Our target is a BON domain-containing protein from a Caldilineaceae bacterium, possibly just one domain of it. The site we will look at is a helix face and the strands beside it, and the binder is a nanobody. Every structure and binding effect here is predicted by computer, not measured in a laboratory.

Here is the target: MRIPFLTKRFNDNALDQCVMVSLESDGLIDVTRLAIKSDNGVITIAGRTRNVFEKKRVGNVAQQGLDAAGLRFQQIVDRIVIE

And here is the starting binder: EVQLVESGGGLVQPGGSLRLSCAASGRTDRINNMAWFRQAPGQEREFVAGISVRSGKILYADSVRGRFTNSRDNSKNTLYLQMNSLRAEDTAVYYCAATLRYTRSPLIEEEQYEYWGQGTLVTVSS

Predicted structure:
């Protein structure tokens, strides 16, 4: 029996960069208090936002940026605290 | 994972200089922030200098600004701290720290760093 597939890899450095650039380009998100860590396609966004709308916007913008770049990832994990 | 080894500590007179090195090994392509911290006896560990690897942005604690220079050689995965005009209050164990967390500016809180070296002692004494 053949090995049916190779273990898929994620480019975690590209995920980090794409998410940060997308968040910066949005214009309504303050990235100076955010941190991004990607591990095997799991993208954790941590830090602080001013309110719940900014927090939700971060997740949406990150998703849209990753989709537009065609980058493969597993999930976005939201660890953002509202200040 | 990531291993960090500091070197270059020693005994130096006030006004003297030392250069610390921190060699990183392991998943070094995944490191996004590196920093120097120090701990004097009976004190909490404090931030000294940091670098955001991708942007190259460097930040210094006020107490060392103008006297210390933080730099990184990406080809060798080594962080350097050039310490000039040393004072007695600079006496401490100096630690190198690294994190995979990606930020635009250097991270200044020790709990933000996952990887730590063993420390190297710097003694500034007459």
């Amino acid at each position: 029996m053949r090995i049916p597939f190779l273990t898929k890899r994620f480019n975690d450095n590209a995920l980090d960069q794409c998410v940060m650039v997308s968040l910066e380009s949005d214009g309504l998100i303050d990235v100076t208090r955010l941190a991004i860590k990607s591990d095997n396609g799991v993208i954790t966004i941590a830090g602080r936002t001013r309110n719940v709308f900014e927090k939700k916007r971060v997740g949406n913008v990150a998703q849209q940026g990753l989709d537009a770049a065609g980058l493969r990832f597993q999930q976005i994990v939201d660890r953002i605290v509202i200040e | 994972e990531v291993q960090l080894v500091e070197s270059g500590g020693g005994l130096v007179q006030p006004g003297g200089s030392l250069r610390l090195s921190c060699a990183a090994s392991g998943r070094t392509d995944r490191i996004n922030n590196m920093a120097w911290f120090r701990q004097a006896p009976g004190q909490e560990r404090e931030f000294v200098a940091g670098i955001s690897v991708r942007s190259g942005k460097i930040l210094y604690a006020d107490s060392v600004r103008g006297r210390f220079t933080n730099s990184r050689d990406n080809s060798k995965n080594t962080l350097y701290l050039q310490m000039n005009s040393l004072r007695a209050e600079d006496t401490a164990v100096y630690y190198c720290a690294a994190t995979l967390r990606y930020t635009r500016s250097p991270l200044i809180e020790e709990e933000q760093y996952e990887y730590w070296g063993q420390g190297t002692l710097v003694t500034v004494s007459s």

Numbering runs sequentially along each chain, with no antibody scheme. At the outset, the binder's Arg30 in CDR1 and Arg54 in CDR2 reach the target's helix around Asn13. CDR3 spans helix and strand, from the target's Met20 and Glu24 across to Ala35, Ile36 and Lys37. Substitutions are always in the binder, and each candidate is compared with the current lead, our best design so far.

We begin with R54M/L100K/Y102F, predicted to render the binder less potent. In CDR2, Met54 trades arginine's hydrogen bonds to the target's Asn13 for packing on Met20. In CDR3, Lys100 gains a salt bridge to Asp39, while Phe102 drops the hydrogen bond to Gln17. The binder's Arg104 also loses its packing on the helix. These losses may outweigh the gain, and we keep the starting design.

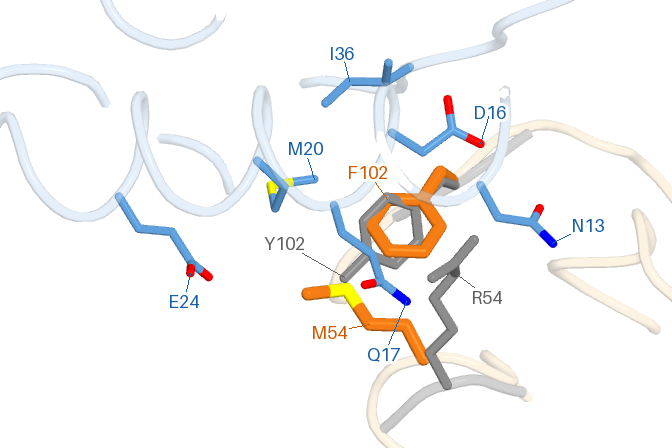
Y102F and R54M near the target's Asn13, Met20 and Ile36, with old side chains gray, new ones orange and target residues blue. Here and below, any dashes link polar atoms that lie close in one sampled model; only those that persist from model to model count as bonds in the text.

Y102F alone is a predicted improvement in binding, and becomes the current lead. The ring still rests on the target's Asp16, Met20 and Ile36, and the backbone still hydrogen-bonds to Ile36. Only the hydroxyl's bond to Gln17 goes, so that bond appears dispensable here.

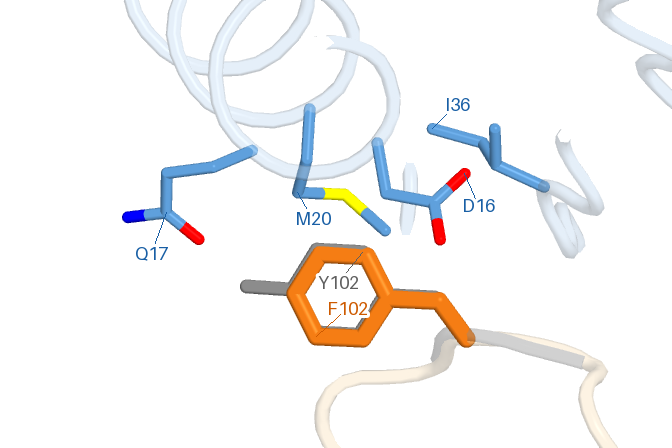
Y102F beside the target's Asp16, Gln17, Met20 and Ile36.

In silico, D29Q/R101Y/E114R should raise affinity, so we carry all three forward. Arg101 only grazed the target's strand, whereas Tyr101 lies across Ala35, Ile36, Lys37 and Ala46. Gln29 gives up a backbone hydrogen bond to Asn13, and Arg114 forfeits the salt bridge to Lys37. An aromatic ring covering small hydrophobic residues is the likeliest benefit, though it is not isolated.

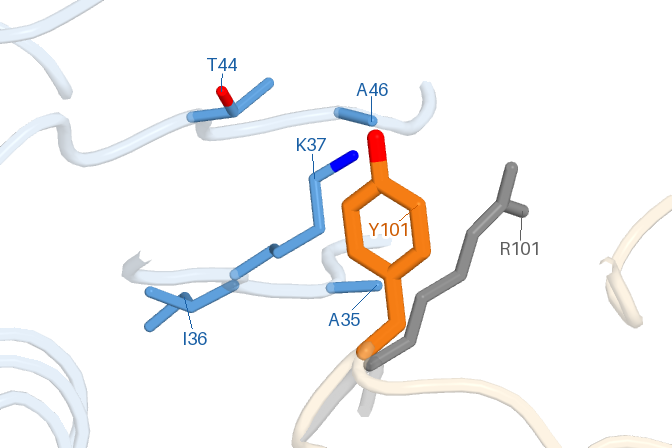
R101Y beside the target's Ala35, Ile36, Lys37 and Ala46.

We flag R27K/Y101T/F102I for a possible large affinity loss, and set it aside. No reliable bound arrangement emerges. Arg27 in CDR1 was hardly in contact, so suspicion falls on replacing both CDR3 rings with short, branched side chains that would cover less of the strand and helix.

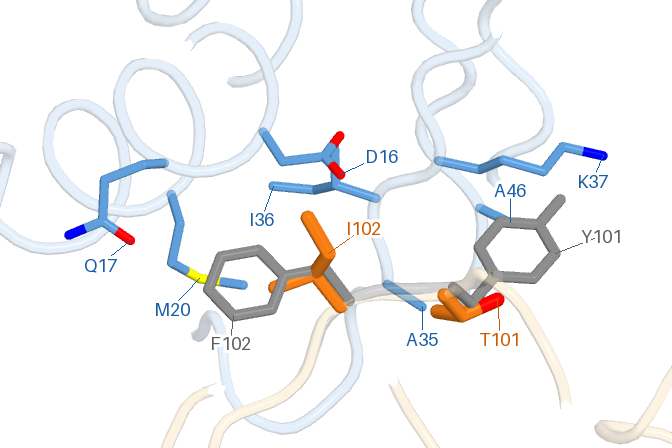
F102I and Y101T laid onto the earlier design's pose, near the target's Met20, Ile36 and Lys37.

After R27W/R54K/L100I, the binder is expected to hold on far more loosely than the current lead. Trp27 finds no lasting contact, and Ile100 meets the target's Lys37 just as leucine did. Lys54 loses arginine's hydrogen bond to Asn13 and salt bridge to Asp16, while the binder's Arg30 shifts from Asp39 toward those residues. We cannot single out a cause.

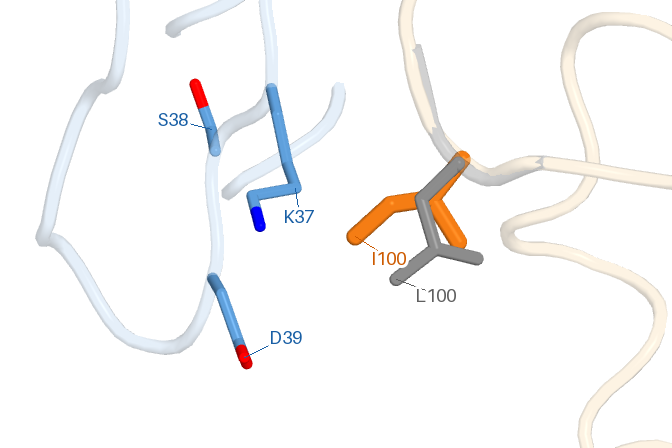
L100I near the target's Lys37, Ser38 and Asp39.

Introduced into this binder, R30G/T103V is a major predicted setback, with no dependable placement on the target. Glycine removes the side chain that formed salt bridges with the target's Asp12 and Asp39, a plausible cause. But valine also removes the hydroxyl of Thr103, which sat against Ala35, and may share the blame.

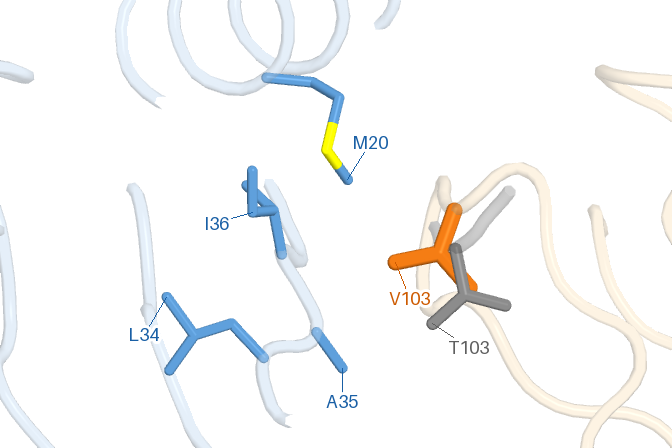
T103V laid onto the earlier design's pose, near the target's Leu34, Ala35 and Ile36.

Y101M/F102L/R104T renders the binder much less potent in the model. Leu102 preserves the helix packing and backbone hydrogen bond, but Met101 merely brushes the strand that tyrosine covered. Thr104 still touches the target's Met20 but has no charge to pair with Glu24. The lost ring at 101 and the lost salt bridge are both reasonable suspects.

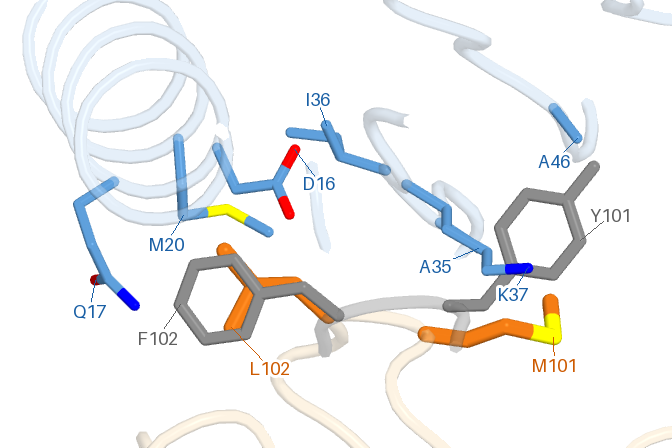
F102L and Y101M near the target's Met20, Ala35, Ile36 and Lys37.

In terms of predicted binding, R27K/Y101W is neither a gain nor a loss, so the current lead stands. Tryptophan keeps tyrosine's contacts and extends to the target's Thr44. Lys27 stays clear of the target, and the binder's Arg30 exchanges its salt bridge to Asp39 for a hydrogen bond to the Ser38 backbone. The larger ring evidently fits.

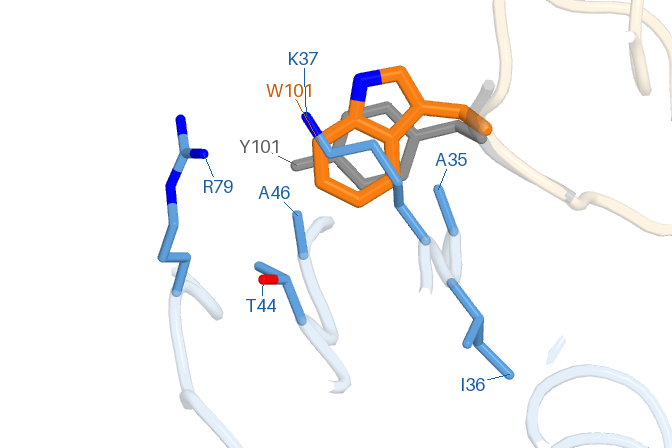
Y101W beside the target's Ala35, Lys37, Thr44 and Ala46.

In silico, F102Y should lower affinity sharply, and we keep phenylalanine. The model can no longer place the binder with confidence. The direction agrees with our earlier comparison, but the old contacts do not explain why one hydroxyl beside the target's Asp16 and Met20 should cost so much.

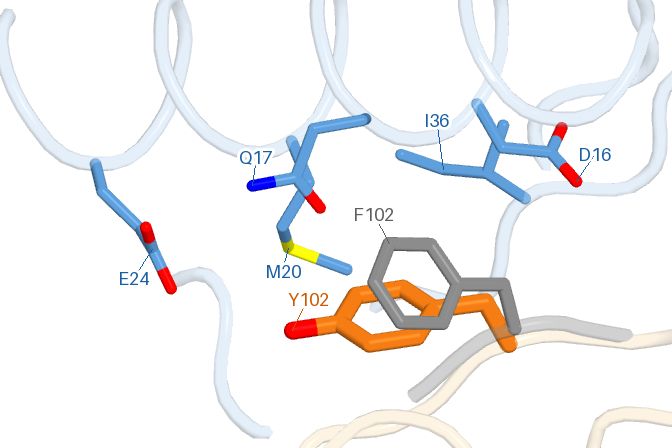
F102Y laid onto the earlier design's pose, near the target's Asp16, Gln17 and Met20.

L100S/Y101W earns a flag for a possible affinity gain, and becomes the current lead. Trp101 again reaches the target's Thr44, and the smaller Ser100 still touches Lys37. Since tryptophan brought no gain alongside R27K, serine may matter, perhaps by giving the ring room, but neither substitution is isolated.

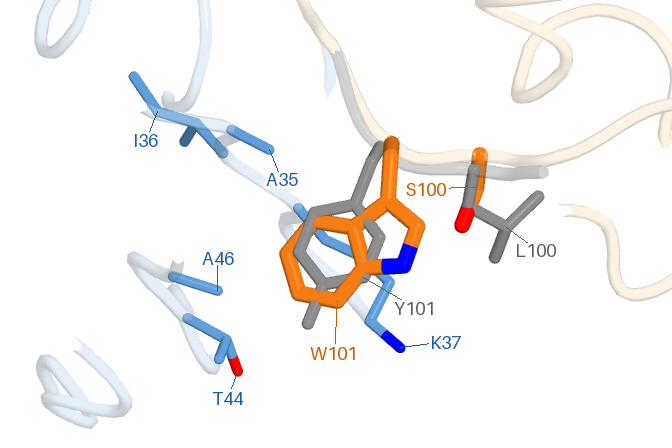
Y101W and L100S beside the target's Ala35, Lys37, Thr44 and Ala46.

After F102Y/S105V/Q112D, the binder is predicted to hold on about as tightly as the current lead, which stays. In CDR3, Val105 reaches the target's Thr32, where serine made no stable contact, and position 112 remains out of contact. Tyr102 regains its hydrogen bond to Gln17. Notice that tyrosine is now tolerated, so its effect seems to depend on the surrounding sequence.

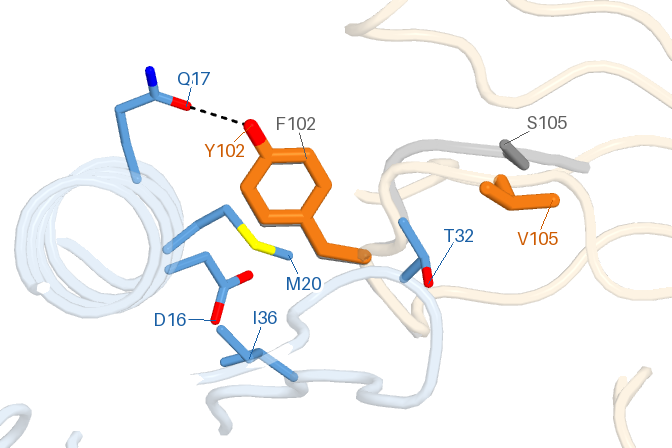
F102Y and S105V near the target's Gln17, Met20 and Thr32.

Introduced alone, W101R is a severe setback for predicted binding, leaving no trustworthy bound structure. Tryptophan covered the target's strands from Ala35 to Ala46. Arginine probably fails because it swaps that broad hydrophobic face for a flexible, positive side chain next to Lys37.

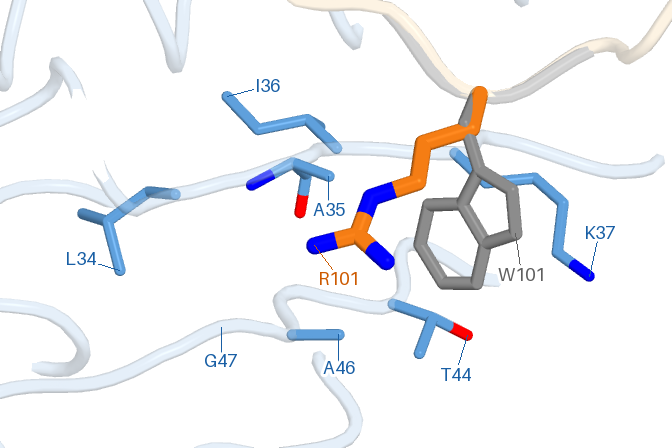
W101R laid onto the earlier design's pose, near the target's Ala35, Lys37 and Ala46.

S100R is computed to make the binder less potent, so serine stays. Both residues touch the target's Lys37, and arginine gains no new partner. Added bulk, or repulsion between the positive charges, could account for the loss.

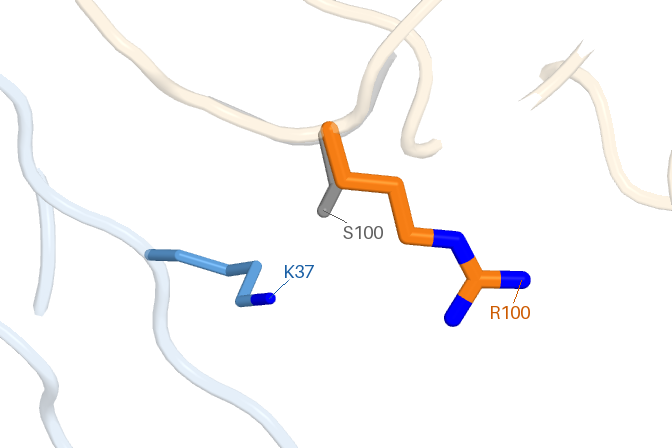
S100R beside the target's Lys37.

In terms of modelled binding, S52L/F102Y/S105V is an improvement, and we adopt all three substitutions. Val105 again meets the target's Thr32, and Tyr102 packs on Asp16, Gln17 and Met20 while keeping the backbone bond to Ile36. Position 52 in CDR2 has no lasting target contact before or after. The similar candidate with Q112D in place of S52L was neutral, so leucine may help indirectly, but the contacts do not say how.

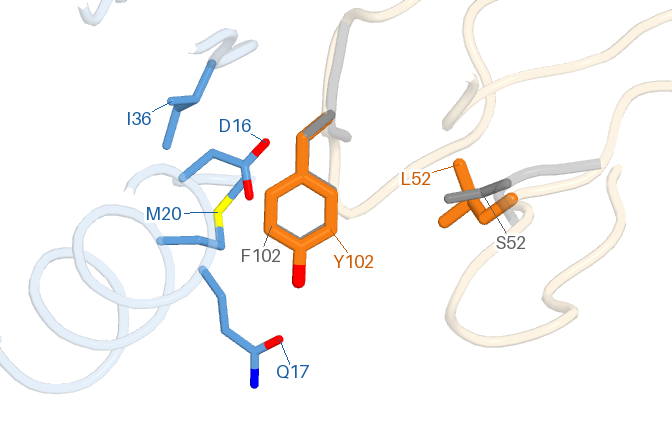
F102Y and S52L with the target's Asp16, Gln17, Met20 and Ile36.

In silico, W101E/T103M should lower affinity drastically, and no reliable complex forms. Glutamate might seem a natural partner for the target's Lys37, but it sacrifices the ring and puts charge over a largely hydrophobic patch. Met103 may also crowd Ala35, where threonine sat. We retain neither.

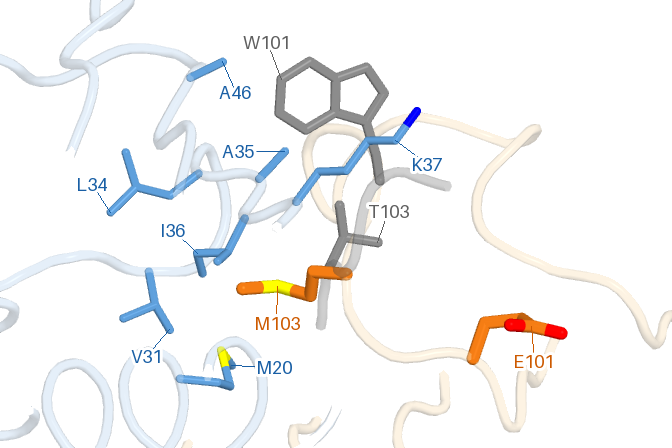
T103M and W101E near the target's Ala35, Ile36, Lys37 and Ala46.

Our flag on Q29D is that it possibly does nothing for affinity, so glutamine stays. Both residues only skim the target's Asn13, and the starting design's backbone hydrogen bond does not return. This CDR1 position looks peripheral.

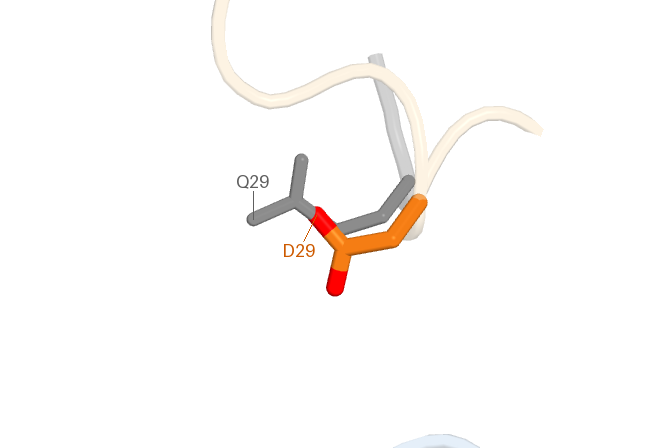
Q29D, with no target residue close enough to be drawn.

After R54Y, the binder is expected to hold on about as tightly as before, and we keep arginine. Tyrosine abandons the hydrogen bond to the target's Asn13 and the salt bridge to Asp16, while the binder's Tyr102 gains packing on Ile36. Those polar contacts appear expendable here, which cautions us against blaming position 54 alone for earlier losses.

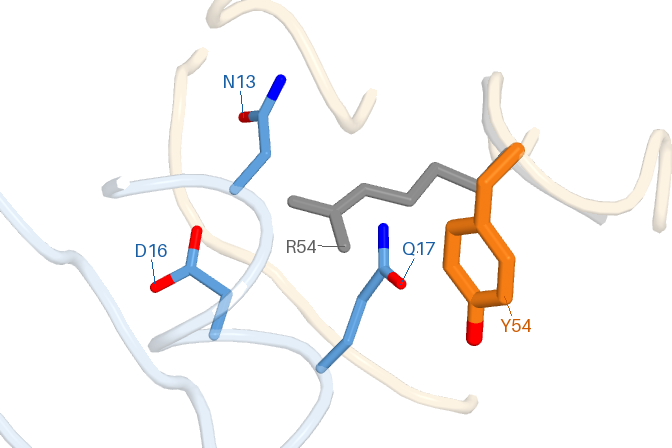
R54Y near the target's Asn13, Asp16 and Gln17.

Introduced into the current lead, W101K/V105S/R114D is a large predicted setback. Lys101 scarcely reaches the target's Ala35 and Ile36, and Ser105 lets go of Thr32. Asp114 does form a salt bridge with Lys37, but this apparently cannot replace the lost packing.

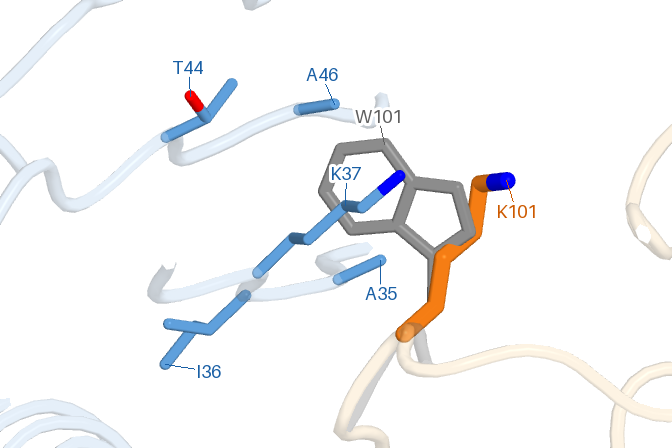
W101K near the target's Ala35, Ile36, Lys37 and Ala46.

That leaves the candidate that added S52L/F102Y/S105V as our best overall. It differs from the start by D29Q/S52L/L100S/R101W/S105V/E114R, and is predicted to bind far better, with a confidently modelled interface.

Here is its sequence: EVQLVESGGGLVQPGGSLRLSCAASGRTQRINNMAWFRQAPGQEREFVAGILVRSGKILYADSVRGRFTNSRDNSKNTLYLQMNSLRAEDTAVYYCAATSWYTRVPLIEEEQYRYWGQGTLVTVSS

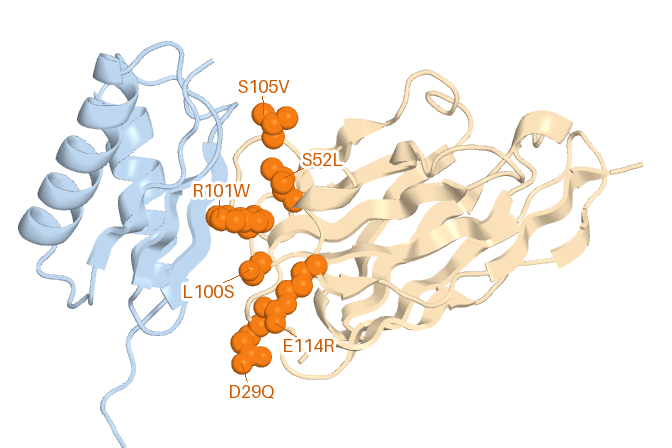
The final complex, with the target pale blue, the binder pale orange and side chains that differ from the start as orange spheres.

So what does this target want? The predictions most clearly favor a large aromatic residue, tryptophan or tyrosine, at binder position 101, covering the target's strands around Ala35, Lys37 and Ala46. At 102 they favor a ring against Asp16 and Met20, with the backbone bonded to Ile36. Whether phenylalanine or tyrosine does better depends on context.

Around that core, the favored design has a small serine at 100, threonine at 103 against Ala35, and valine at 105 against Thr32. Arginines at 30 and 104 meet the acidic helix at Asp16 and Glu24. These choices are less certain, since most were varied only alongside other substitutions. Positions 29 and 54 tolerate the single substitutions tried.

The predictions argue against charged or non-aromatic residues at 101, against arginine at 100, and against giving up aromatic packing on the strands for a salt bridge to Lys37.